The target is a bacterial DUF1579 domain-containing protein.

Target sequence: MRKAFKQYVRWIGIWIGSGETQLGNPTRVRLEVKERLNGEALEVSVEYCHSETNELLHGVVGLLGVSADGVIRYSAYSNLHGNIMLEATPDDPGVLALSGNSPNKRFVSVTIVQDKDDHLMLTSHYHPLGAADDESKQRRTVVKLGRMKLAARS

Starting minibinder sequence: SAKEEVKKLFEKIKAEGKKVSKELIQKIFRYLKEKKGYSAADSESIIEEAIDETGVKLEFKNQ

All structures and changes in binding described here were predicted by computer, and none was measured experimentally.

The first variant, A40E/E44D, was predicted to be strongly deleterious. In the starting binder's third helix, A40 lay against target E55, while E44 hydrogen-bonded to target T21 and N25. No reliable complex emerged for the variant. Like-charge repulsion from E55 and aspartate's shorter reach may both have contributed.

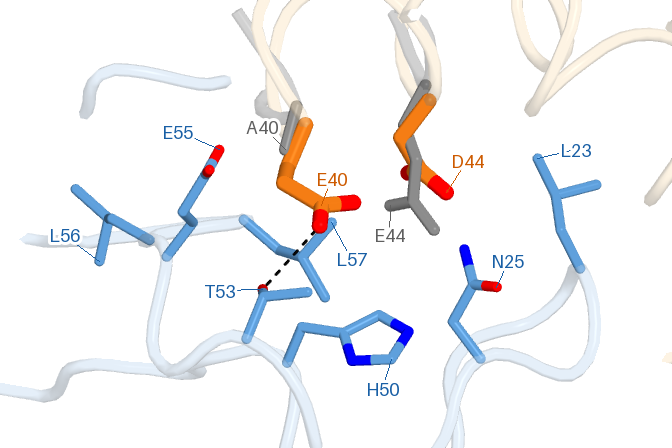
Binder A40E/E44D near target L23, N25, E55 and L57, with old side chains in gray, new ones in orange and target residues in blue. Each close-up shows one of several predicted models, with close polar atoms joined by dashes; a bond that most other predictions lack is treated as absent in the text.

Q26N/F29M/E44H/E49R was predicted to impair binding. Binder N26 and H44 preserved the hydrogen bonds of their predecessors, but M29 gave up packing against target N25, and H44 no longer rested on target T21 and L57. R49 only grazed the like-charged target R106. Keeping the hydrogen bonds was apparently not enough.

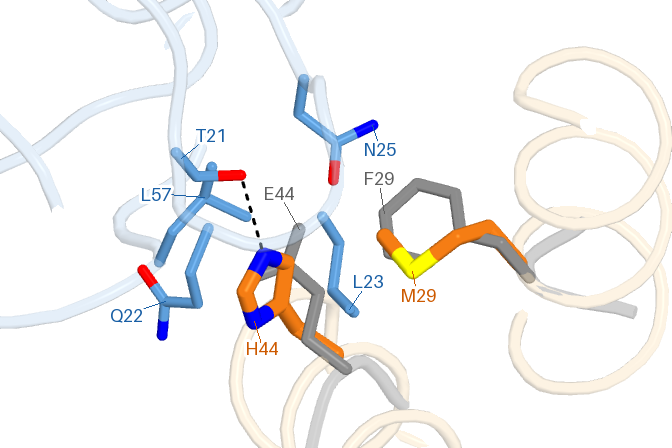
Binder F29M/E44H with target T21, Q22, L23, N25 and L57.

I25Y, in the second helix, was heavily disfavored by the calculation. Binder I25 had only brushed target L23, yet tyrosine left the model without a dependable binding mode. A lightly contacting position may still lack room for an aromatic ring.

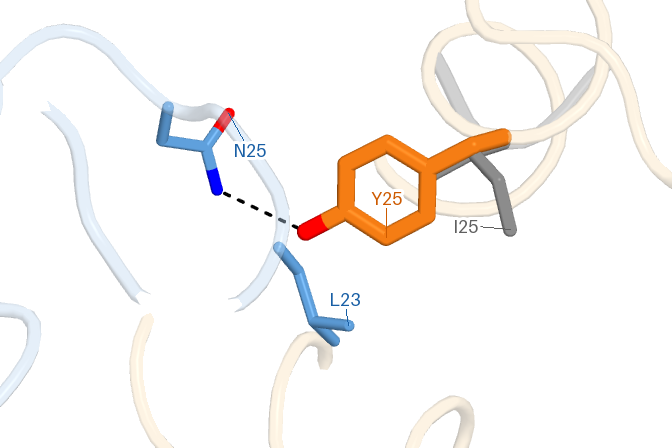
Binder I25Y beside target L23 and N25.

Q26L/A41M/I51V/D52Y was predicted to destabilize the complex. Binder M41 and Y52 reached more of the target, with Y52 lying against R106, Y126, P128 and R139. However, L26 could not hydrogen-bond to target N25, and the salt bridges from binder E48 and D52 to target R139 both disappeared, although E48 paired with target R106 instead. The added packing may not have repaid these polar losses.

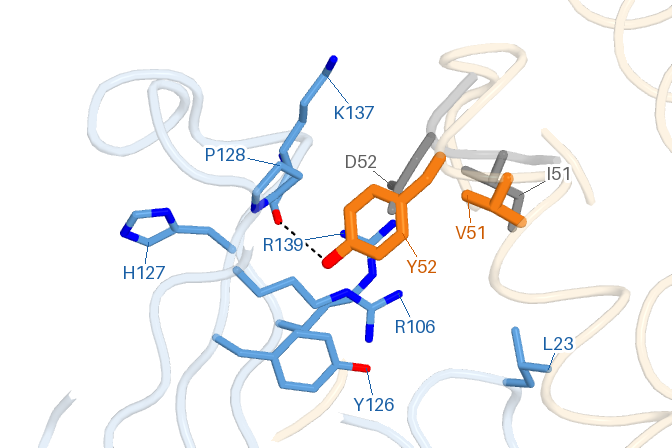
Binder I51V/D52Y with target R106, Y126, P128, K137 and R139.

The calculation strongly disfavored K22A/F29H/K33M/E48R. The replacements removed the acid or base that binder K22, K33 and E48 had paired with target E20, E55 and R139, respectively, and no credible pose was found. Arginine at position 48 might also repel R139, but the individual effects could not be separated.

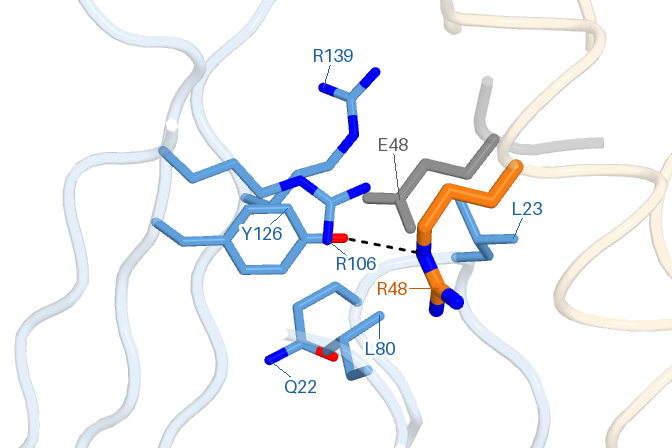
Binder E48R near target R106, Y126 and R139.

A40K was predicted to impair binding severely. Lysine might seem a natural partner for target E55, but it merely packed against E55 and L57 without forming a salt bridge. Meanwhile, binder E44 lost touch with target L57, and binder E48 lost its bridge to target R139. The longer side chain probably disturbed the seating of the helix.

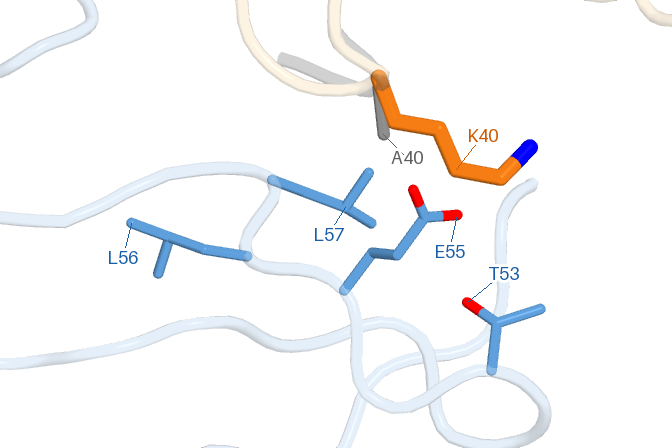
Binder A40K facing target T53, E55, L56 and L57.

Q26R/A41R/E48L/D52E was predicted to be highly deleterious. Binder R26 formed a salt bridge with the target's E52, and R41 hydrogen-bonded to the backbone of target N79. However, binder L48 touched target L23 in place of Y126 and R139, and the binder's new E52 made only glancing contacts. Leaving target R139 without its partners may have outweighed the gains.

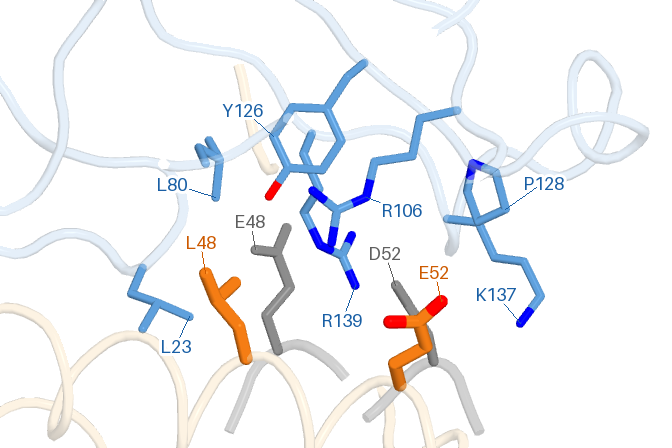
Binder E48L/D52E with target L23, Y126, K137 and R139.

A40S/E44M/E49Q/D52E was predicted to destabilize the complex greatly. Methionine could not reproduce the hydrogen bonds from binder E44 to target T21 and N25, a plausible liability. With no trustworthy pose, the cause remained uncertain.

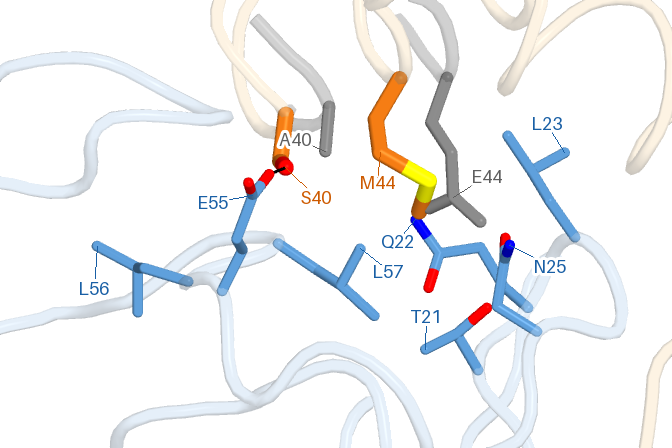
Binder A40S/E44M near target T21, L23, N25 and E55.

E44D alone was predicted to be deleterious. Aspartate kept the charge and the hydrogen bond to target N25, but lost contact with target T21 and L57. Binder Q26 and F29 also disengaged from N25. Glutamate's extra methylene therefore seemed important. The milder penalty than for A40E/E44D suggested that A40E had added harm of its own.

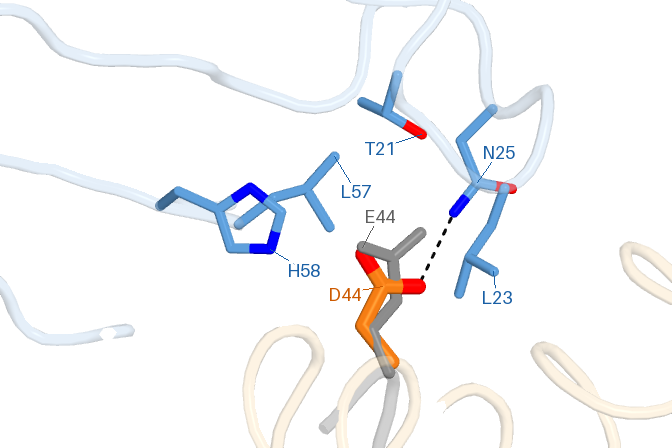
Binder E44D with target T21, L23, N25 and L57.

F29T/A40F/E44F/I51L was disfavored by the calculation. Binder F40 spread over target N25, H50, E55 and L57, and F44 over target T21, Q22, L23 and L80. Yet T29 made no lasting contact, and the hydrogen bonds from binder positions 26 and 44 vanished. Aromatic bulk appeared to be a poor substitute for the polar network around target N25.

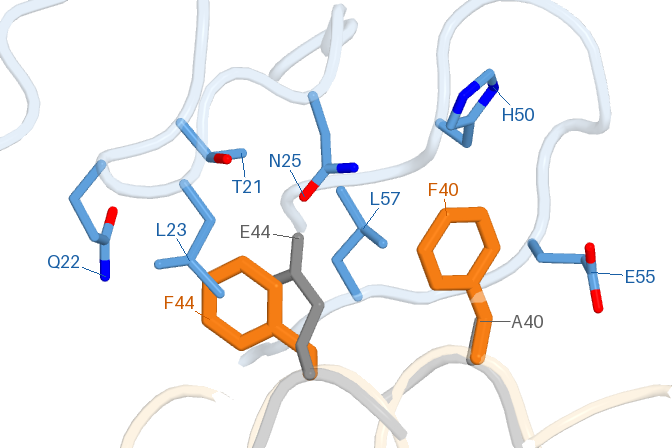
Binder A40F/E44F against target T21, L23, N25, H50, E55 and L57.

E48Y was predicted to improve binding and replaced the starting design as the incumbent. Glutamate had formed a salt bridge with target R139 and a hydrogen bond with target Y126. Tyrosine surrendered both, but packed against target Q22, L23 and R139 and hydrogen-bonded to the backbone of Q22. Binder I25 also settled onto target L23, and binder Q26 gained a hydrogen bond to that residue's backbone. A ring tipped with a hydroxyl seemed well suited to a site offering both nonpolar surface and exposed backbone.

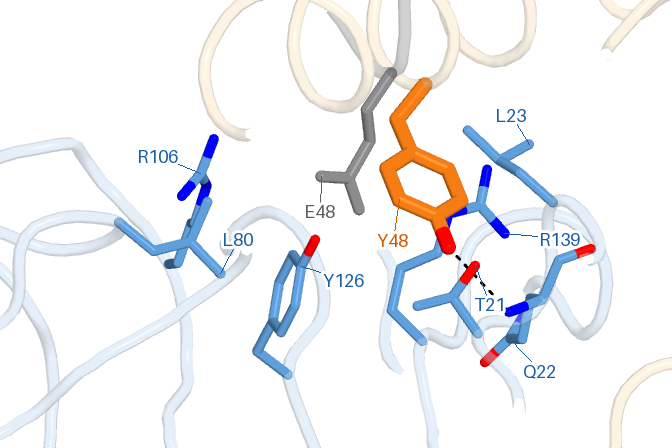
Binder E48Y among target Q22, L23, Y126 and R139.

Added to this incumbent, I25W/K33I/I47E/E49W was predicted to be very damaging to binding. It put a large ring and a charge at binder positions 25 and 47, both of which had packed against target L23, and removed the lysine paired with target E55. No convincing pose resulted, perhaps because the leucine's surroundings became crowded and polar.

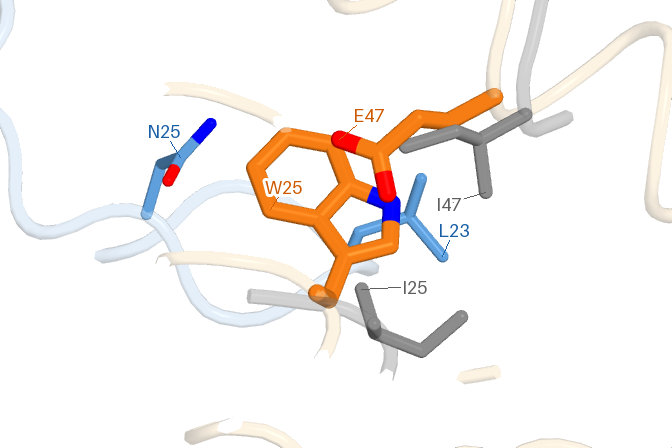
Binder I25W/I47E near target L23 and N25.

Q26W/Q63H was strongly disfavored in the calculation. Binder Q26 had hydrogen-bonded to target N25 and the backbone of L23, whereas the terminal Q63 had no persistent partner. The variant could not be placed reliably, and losing the glutamine amide at position 26 was the likelier, though untested, explanation.

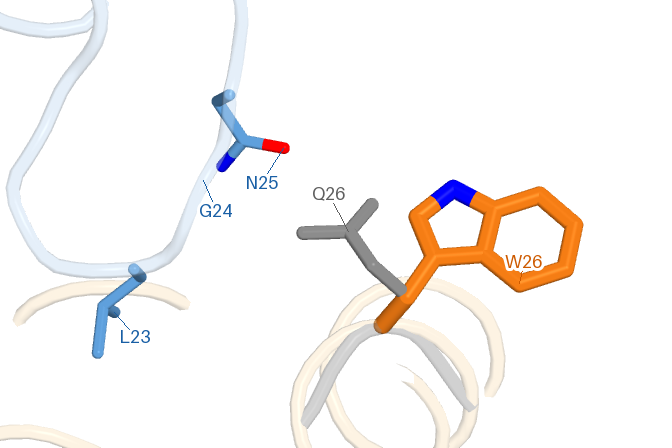
Binder Q26W laid onto the earlier design's pose, with target L23, G24 and N25.

I25S/I51V/V56I/F60G was predicted to stabilize the complex and became the incumbent, retaining Y48. Serine still touched target L23, V51 remained peripheral, and I56 stayed clear of the target. G60 gave up phenylalanine's contact with L23, while L58, in the same binder loop, gained one. Binder F29 also reached target L57. Smaller side chains may have let the binder settle differently around L23, but no single replacement could be credited.

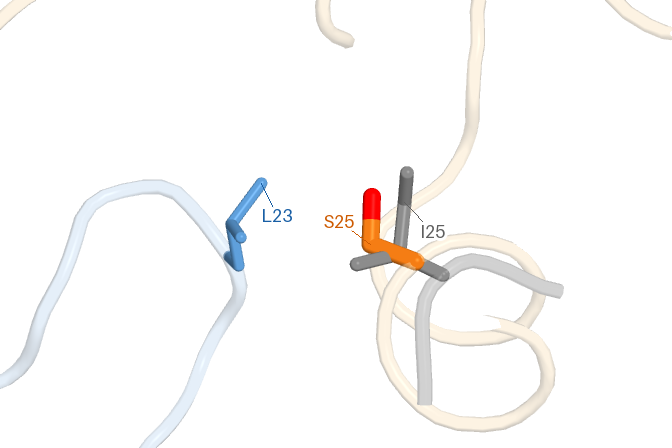
Binder I25S beside target L23.

S25K/Y48P was predicted to weaken binding sharply. Binder K25 hydrogen-bonded to the backbone of target Q22, but P48 lost tyrosine's hydrogen bond and packing, only skimming target Y126 and R139. Binder L58 also left target L23. Proline lacks a backbone amide hydrogen and may additionally have strained the third helix.

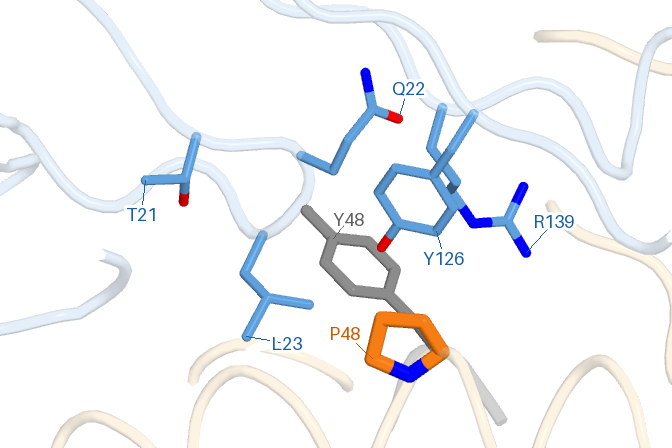
Binder Y48P with target Q22, L23, Y126 and R139.

K57F/K61Q, in the binder's C-terminal loop, was predicted to be beneficial and was carried into a new incumbent. K57 had touched target S136, and phenylalanine extended that contact to E135. K61 had lacked a stable partner, whereas glutamine packed against S136 and hydrogen-bonded to the backbone of target E135 and Q138. A neutral amide suits exposed backbone because it can both donate and accept hydrogen bonds. Together, these gains apparently outweighed the loss of binder E49's salt bridge to target R106 and binder N62's hydrogen bond to target Q22.

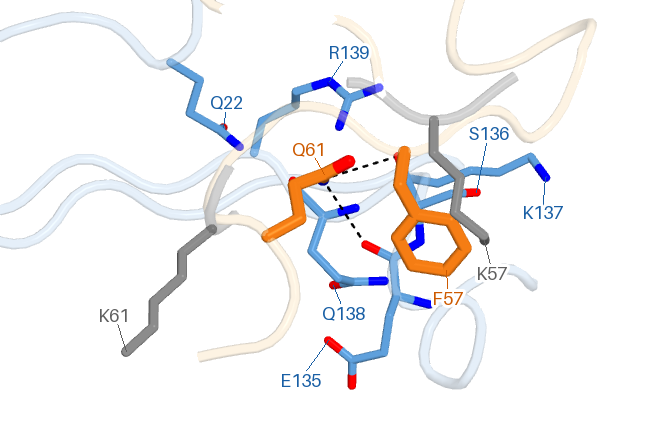
Binder K57F/K61Q along target E135, S136, K137 and Q138.

K22F/Q26A/F29L/V51I was predicted to destabilize the complex severely. It removed the binder groups that formed the salt bridge to target E20, the hydrogen bonds to target L23 and N25, and the aromatic contact with target N25 and H50. No well-defined pose remained, suggesting that the second helix's contacts mattered collectively.

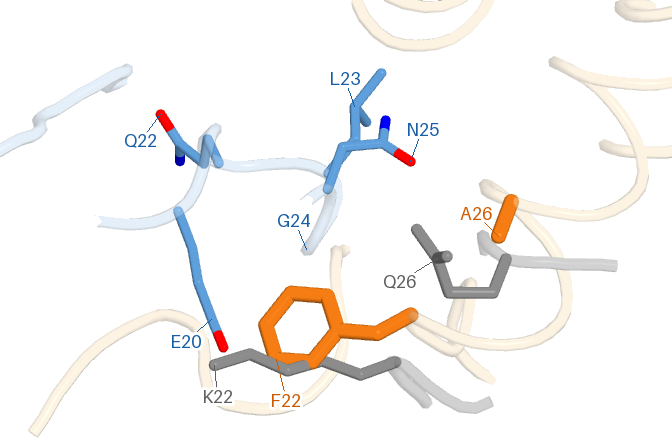
Binder K22F/Q26A near target E20, L23, G24 and N25.

The best design overall carried I25S/E48Y/I51V/V56I/K57F/F60G/K61Q. It had a confidently modelled interface and was predicted to bind far better than the starting design.

Its sequence was: SAKEEVKKLFEKIKAEGKKVSKELSQKIFRYLKEKKGYSAADSESIIYEAVDETGIFLEGQNQ

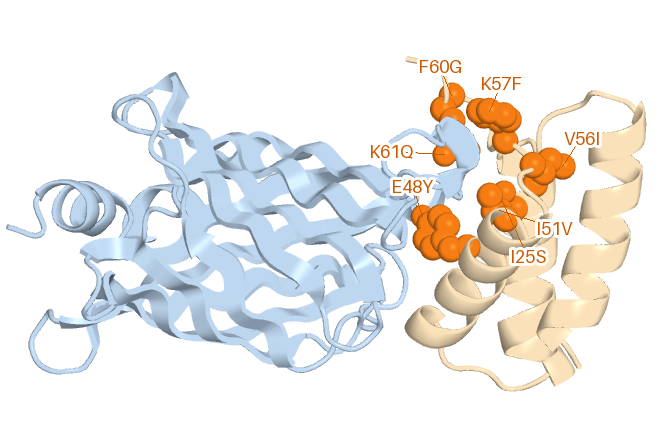
The final complex, with the target in pale blue, the binder in pale orange and side chains that differ from the start as orange spheres.

For this target, the predictions favor a binder that surrounds the loop bearing L23 with snug packing and well-placed hydrogen bonds. Binder S25, I47, Y48 and L58 enclosed that leucine. Single replacements gave the firmest guidance: tyrosine at position 48 to reach the backbone of target Q22, glutamate rather than aspartate at 44 to span target T21 and N25, and compact side chains at 25 and 40.

With less direct support, the predictions favor keeping binder Q26's amide and F29's ring against target N25, and the charges of binder K22, K33 and D52 opposite target E20, E55 and R139. In the binder's loop, they favor an aromatic residue at 57 together with a neutral amide at 61, facing target E135 to Q138. They disfavor large rings at binder position 25, long charged side chains at 40, proline at 48, and added bulk that displaces the hydrogen bonds around target N25.